User: The chaperone modulatory protein CbpM from Skermanella offers a site where small, greasy side chains lie among charged ones, mostly on helices. How can a nanobody cover the nonpolar surface while satisfying the polar groups around it?

Target: MMALEQVLAAVGRVDRQDLTLWIERRWVRPHHEGGGYVFTELDVARVTLICEMRHDLAIDDEAMPVVLGLMDQLYGMRRRVRHLVDAVSAQPEEVRRAIAAELKRQAAED

Starting nanobody: QVQLVETGGGLVQPGGSLRLSCTASGFTISDYYMYWVRQAPGKGLEWLSGISRIRGTISYARSVKGRFTISRDNAKNTLYLQMNSLQPDDTAVYFCVKNDLDLEYLTVTIYWGQGTQVTVSS

In silico complex, binder last:
């Protein structure tokens, strides 16, 4: 968990004005506690990625919400798949083998 | 297994120059965003300059632009900070930093060196 000043130093290439604007635009959504923002590791990674896309890949302010939206969909889907895999892994071996056999059958049909 | 070792600090007179080195082991520095941060006595951390992993884009904080030059030697796996026209306000511990963004899980790990002391006084 990091305060805003810690994020500026840990990420670099972002100043307070920019980071405040990104929060206002909801490009990053840290928690607000008392008198300040608290950034999780996911929030810090998101700030890092925004900096990379903006500075190194020349993604402009109009495109950034589109890219971040697609990214949110991708990581949301990955999370749902991980939850499904975890649920399957918690099943008895005969159930896991049946699921694995069906997945193999479906992959062969593609 | 990731290690960052800063060297090259010391005492210098105002107007002088120093070159800091950061030798990395356990990873290839050109694959990551690498940068320098300093902490003056009783002050917060201040980002100074970095080299991006994509295209090697170099950036500087306004406070050091024109006086400091960042570079790297990929064959030696070493990051450099050339500091010219040093003033007493540049007195600080200087840190080499690796930003390890993992896009598979959208996580970041920040690795810090132990730091090297730079003291500018007459």
């Amino acid at each position: 968990m990091m305060a805003l000043e810690q994020v500026l130093a840990a990420v670099g290439r972002v100043d307070r004005q920019d980071l405040t604007l990104w929060i206002e635009r909801r490009w990053v959504r840290p928690h607000h506690e008392g008198g300040g923002y608290v950034f999780t590791e996911l929030d810090v990674a998101r700030v890092t990625l925004i900096c990379e896309m903006r500075h190194d890949l020349a993604i402009d302010d109009e495109a950034m919400p589109v890219v971040l939206g697609l990214m949110d969909q991708l990581y949301g889907m990955r999370r749902r798949v991980r939850h499904l895999v975890d649920a399957v892994s918690a099943q008895p071996e005969e159930v896991r083998r049946a699921i694995a056999a069906e997945l193999k059958r479906q992959a062969a049909e593609d | 297994q990731v290690q960052l070792v800063e060297t090259g600090g010391g005492l210098v007179q105002p107007g002088g120059s120093l070159r800091l080195s950061c030798t990395a082991s356990g990873f290839t520095i050109s694959d990551y965003y690498m940068y320098w941060v300093r902490q003056a006595p009783g002050k917060g951390l201040e980002w100074l300059s970095g080299i991006s992993r994509i295209r090697g884009t170099i950036s500087y904080a306004r406070s050091v632009k024109g006086r400091f030059t960042i570079s790297r030697d990929n064959a030696k796996n070493t990051l450099y900070l050339q500091m010219n026209s040093l003033q007493p306000d540049d007195t600080a511990v200087y840190f080499c930093v690796k930003n390890d963004l993992d896009l598979e899980y959208l996580t970041v790990t920040i690795y810090w060196g132990q730091g090297t002391q730079v003291t500018v006084s007459s």

Advisor: All structures and binding outcomes here are computational predictions, and none has been measured. Residues are numbered sequentially along each chain, not by an antibody scheme. Each variant is built on, and compared with, the best design so far, the incumbent.

User: What does L106F do in CDR3?

Advisor: L106F is a poorer predicted binder. Leu106 rests against the target's Ala45 and Tyr75, and the ring also reaches Leu42, Arg46 and Leu49. Elsewhere, binder Arg55 gains a hydrogen bond, but binder Tyr105 leaves target Arg82. The added bulk may displace the loop, and leucine stays.

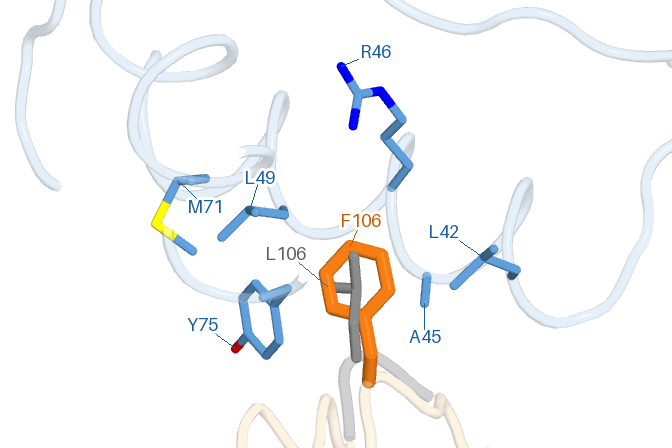
L106F, with the old side chain gray, the new one orange, and target residues including Ala45, Leu49 and Tyr75 blue. Only one of the repeated predictions is pictured each time, with dashes for its possible hydrogen bonds; the text goes by what most predictions agree on, which may be fewer bonds.

User: And V108A, further along that loop?

Advisor: With V108A, predicted affinity rises, making it the incumbent. Alanine keeps valine's packing against target Val44 and Ala45 and adds a backbone-to-backbone hydrogen bond with Glu41, while several other contacts shift. A smaller side chain probably lets the main chain approach the helix.

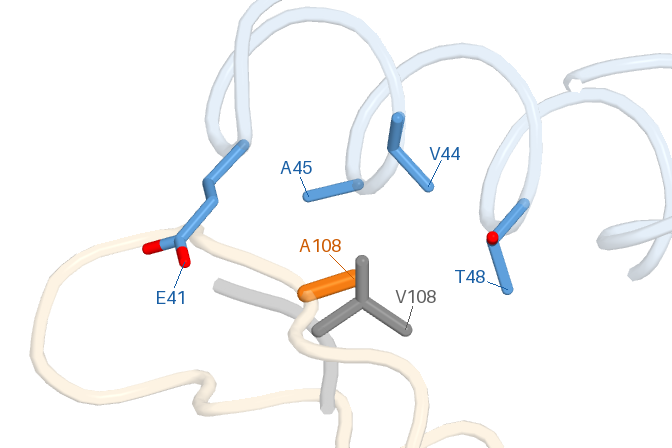
V108A beside target Glu41, Val44 and Ala45.

User: How does L103Y fare?

Advisor: L103Y is predicted to bind more weakly. The backbone bond to target Tyr75 survives and tyrosine adds a hydrogen bond to Glu52, but binder Tyr33 and Trp47 lose contact with target Val11 and Ala9. That rearrangement may cost more than the new bond returns.

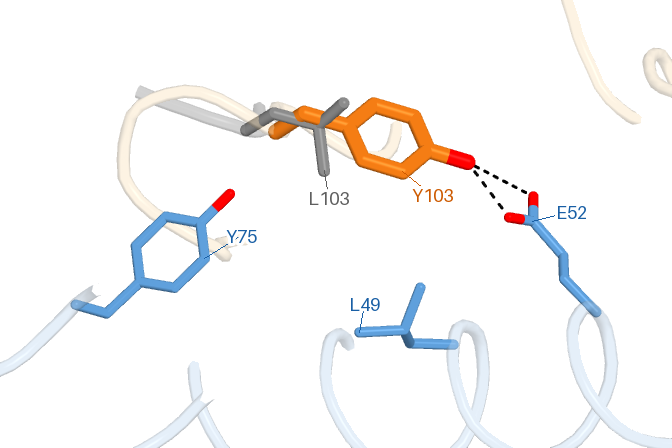
L103Y with target Leu49, Glu52 and Tyr75.

User: What about L101R?

Advisor: Predicted affinity falls sharply with L101R. Leu101 in CDR3 covers the target's Ala45 and Leu49, whereas the arginine variant cannot be placed reliably. A long, charged side chain probably suits this nonpolar patch badly.

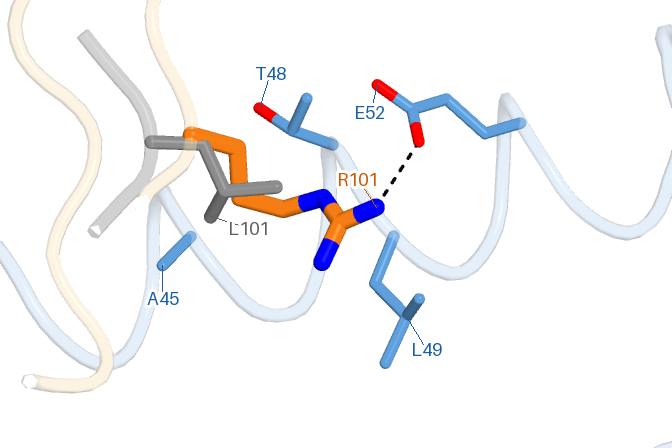
L101R near target Ala45, Thr48, Leu49 and Glu52.

User: What follows from reversing a CDR1 charge with D31K?

Advisor: D31K leaves predicted affinity about the same. Neither aspartate nor lysine engages the target consistently, so the incumbent stands.

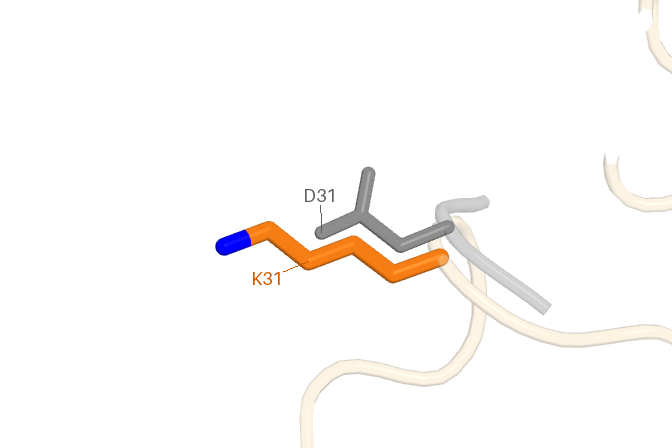
D31K, with no target residue close enough to draw.

User: And T57S in CDR2?

Advisor: The predicted effect of T57S is neutral. Threonine hydrogen-bonds to target Asp56, which serine only grazes. That bond seems dispensable, perhaps because other CDR2 residues also hold Asp56.

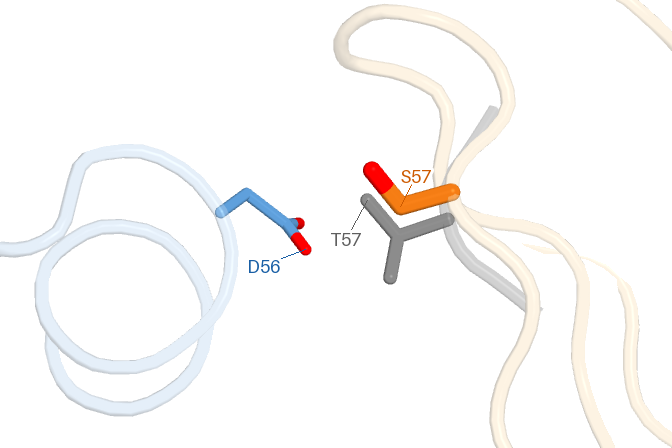
T57S next to target Asp56.

User: What does the larger side chain of S59Y do?

Advisor: S59Y is predicted to bind about as tightly as the incumbent. Like serine, tyrosine lies against target Arg13, and it also contacts His55 and hydrogen-bonds to Asp56. Binder Tyr33 loses its packing with target Val11, possibly offsetting these gains. Serine stays.

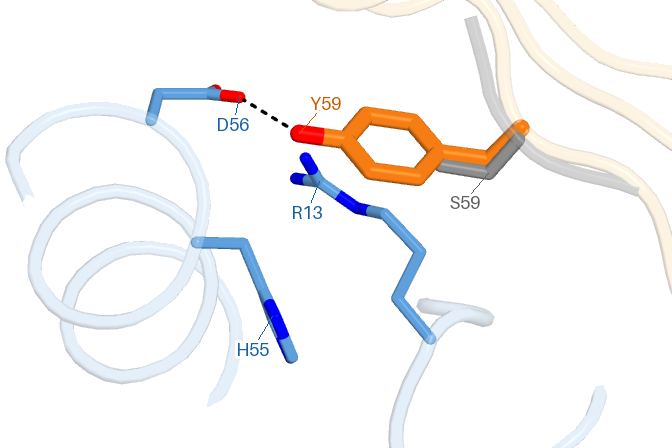
S59Y with target Arg13, His55 and Asp56.

User: How about R53N?

Advisor: R53N is predicted to diminish binding. Arg53 in CDR2 lies along target Glu52 and forms a salt bridge with it, while the shorter, neutral asparagine hardly reaches it. Other contacts shift too, but the lost charge pair is the likeliest cause.

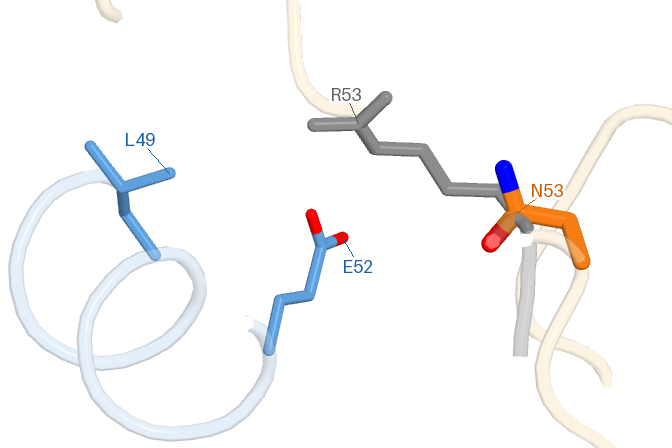
R53N near target Leu49 and Glu52.

User: And removing a CDR3 charge with D102N?

Advisor: D102N makes no appreciable difference to predicted binding. Neither residue has a lasting target contact, and aspartate is retained.

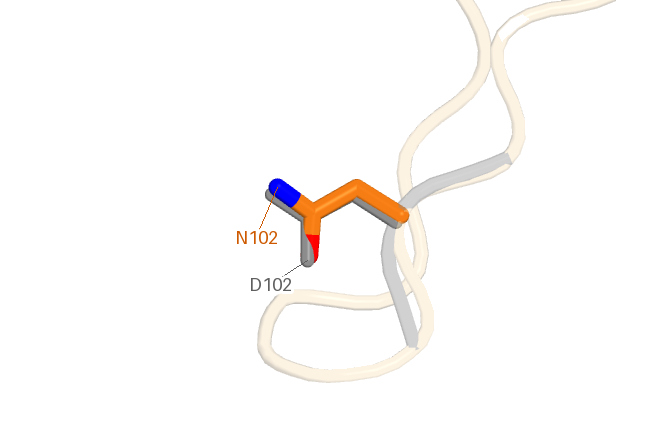
D102N, with no target residue within drawing range.

User: What happens with Y33N in CDR1?

Advisor: Y33N is a better predicted binder and joins V108A in the incumbent. Tyr33 touches target Val11 and bonds to its backbone, whereas Asn33 hydrogen-bonds to target Glu52. Binder Tyr35 takes over both Val11 interactions, giving up its bond to the backbone of target Ala10. The gain may come from adding a partner for Glu52 while Val11 stays covered.

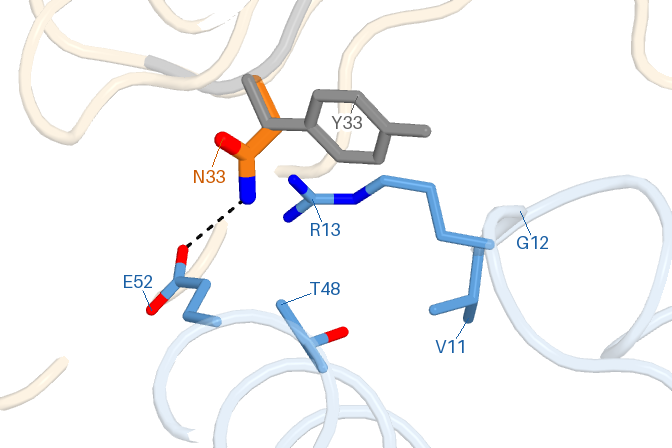
Y33N among target Val11, Arg13, Thr48 and Glu52.

User: What does D102N do on this new background?

Advisor: D102N again has a neutral predicted effect and is not kept. The position still makes no stable contact with the target.

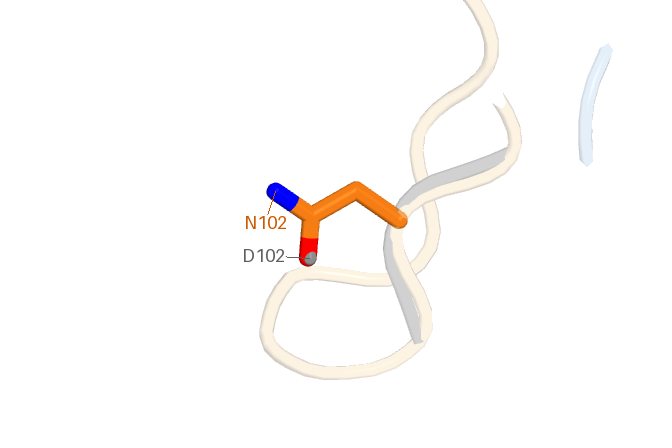
D102N, without any target residue near enough to show.

User: And S52Q in CDR2?

Advisor: Predicted affinity holds level with S52Q. Serine's hydrogen bond to target Asp56 gives way to packing and a hydrogen bond with Arg13, and binder Thr57 also loses its Asp56 bond. The exchange appears roughly even.

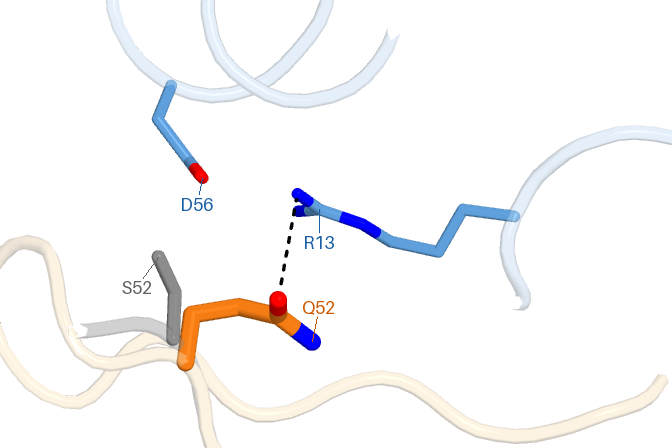
S52Q with target Arg13 and Asp56.

User: What about T107S in CDR3?

Advisor: T107S is a comparable predicted binder. Threonine's packing against target Glu41 and Leu42 is replaced by a hydrogen bond to Glu41. Binder Leu106 gains contact with target Leu42 and Ala45 while binder Val37 leaves target Ala9, changes that may cancel.

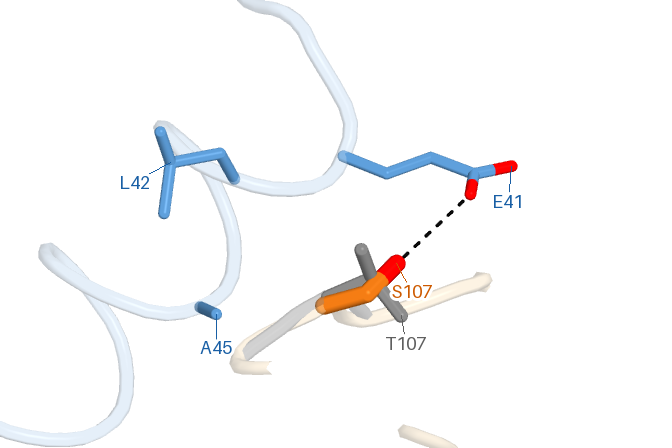
T107S beside target Glu41, Leu42 and Ala45.

User: And T107I at the same position?

Advisor: T107I also leaves predicted binding essentially unchanged. Isoleucine meets target Glu41 and Leu42 just as threonine does, suggesting that the hydroxyl is unnecessary. Threonine stays.

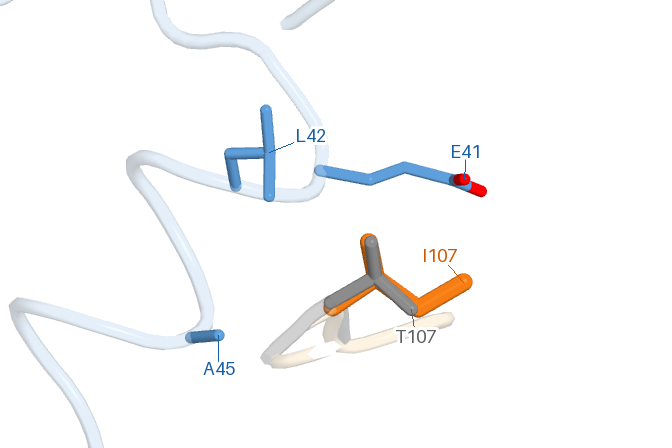
T107I beside target Glu41, Leu42 and Ala45.

User: How does R53G fare?

Advisor: The predicted effect of R53G is strongly negative. Both the packing and the salt bridge with target Glu52 vanish, and binder Thr109 loses its bond to target Glu41. New contacts from binder Asn99 and Leu101 evidently do not compensate. Together with R53N, this suggests that arginine's reach and charge matter, and glycine may also loosen the loop.

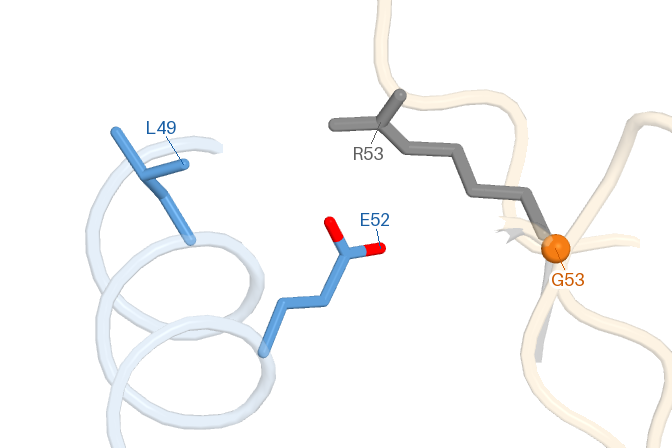
R53G near target Leu49 and Glu52.

User: What does N99V do?

Advisor: N99V is predicted to bind more weakly. Asn99 in CDR3 hydrogen-bonds to target Thr48, while valine merely brushes Thr48 and Ala10. Binder Thr109 and Ile110 also lose contact with target Glu41 and Val44, so the amide may help position the loop.

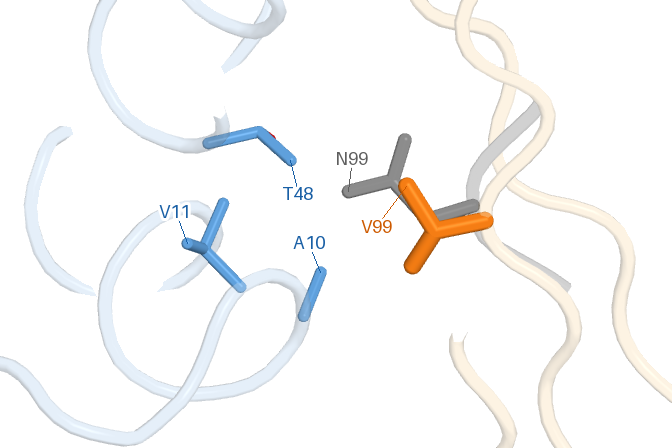
N99V with target Ala10, Val11 and Thr48.

User: And S52Y?

Advisor: S52Y shows no clear change in predicted affinity. Tyrosine gives up serine's bond to target Asp56 and leans on Arg13. As with glutamine, one partner seems able to replace the other.

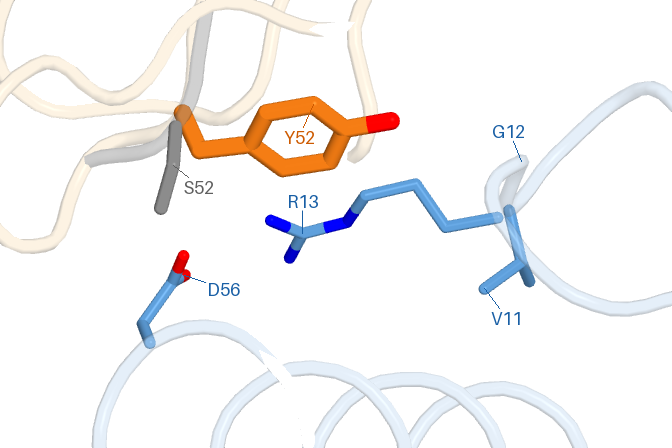
S52Y among target Val11, Gly12, Arg13 and Asp56.

User: What about Y105M in CDR3?

Advisor: Y105M is predicted to bind about equally well. Tyrosine lies against target Arg82, whereas methionine only skims Leu42. The Arg82 contact thus seems expendable, and its loss alone is unlikely to explain the L106F result.

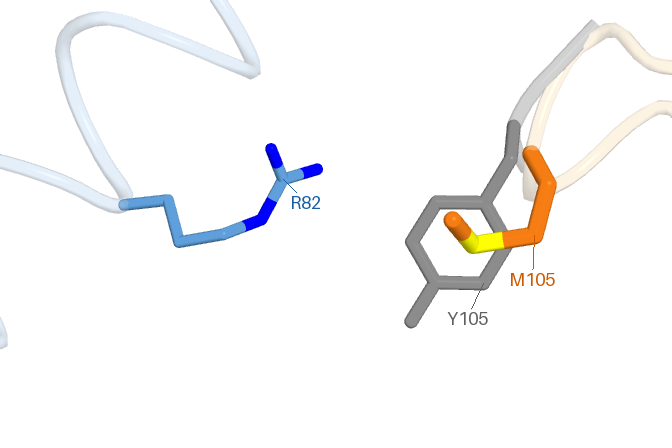
Y105M with target Arg82.

User: Which design comes out best overall?

Advisor: Y33N/V108A, which is a far better predicted binder than the starting nanobody and has a confidently modelled interface.

Its sequence: QVQLVETGGGLVQPGGSLRLSCTASGFTISDYNMYWVRQAPGKGLEWLSGISRIRGTISYARSVKGRFTISRDNAKNTLYLQMNSLQPDDTAVYFCVKNDLDLEYLTATIYWGQGTQVTVSS

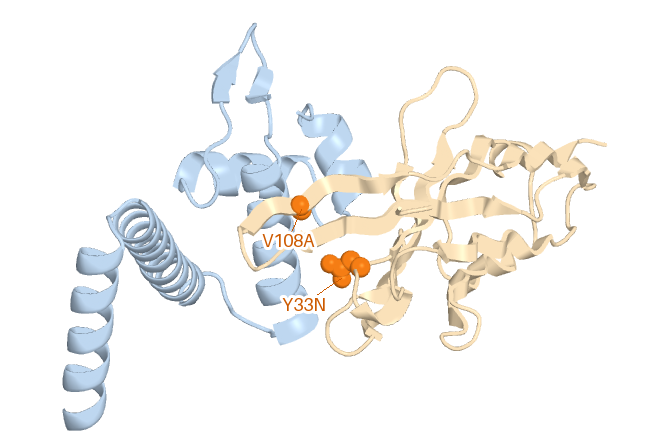
The whole complex, with the target pale blue, the binder pale orange, and the Y33N/V108A side chains as orange spheres.

User: So what does this target want from a binder?

Advisor: The predictions favor modestly sized nonpolar side chains against the target's helices: binder Leu101 on target Ala45 and Leu49, binder Leu106 on target Met71 and Tyr75, and a small Ala108 whose backbone can reach target Glu41. They also favor well-placed polar partners, with binder Arg53 and Asn33 meeting target Glu52, and binder Asn99 meeting target Thr48. Alongside these, the binder's Tyr35 and framework residues Val37, Leu45 and Trp47 cover the target from Ala9 to Arg13, though no mutation tests them.

Binder positions 31, 52, 57, 59, 102, 105 and 107 tolerate the substitutions tried without a predicted gain. The predictions argue against putting a charged arginine at 101, swapping leucine for an aromatic ring at 103 or 106, trading the amide at 99 for valine, or removing the Arg53 salt bridge. Extra contacts alone do not ensure tighter predicted binding, so judge each mutation by what its neighbours gain and lose as well.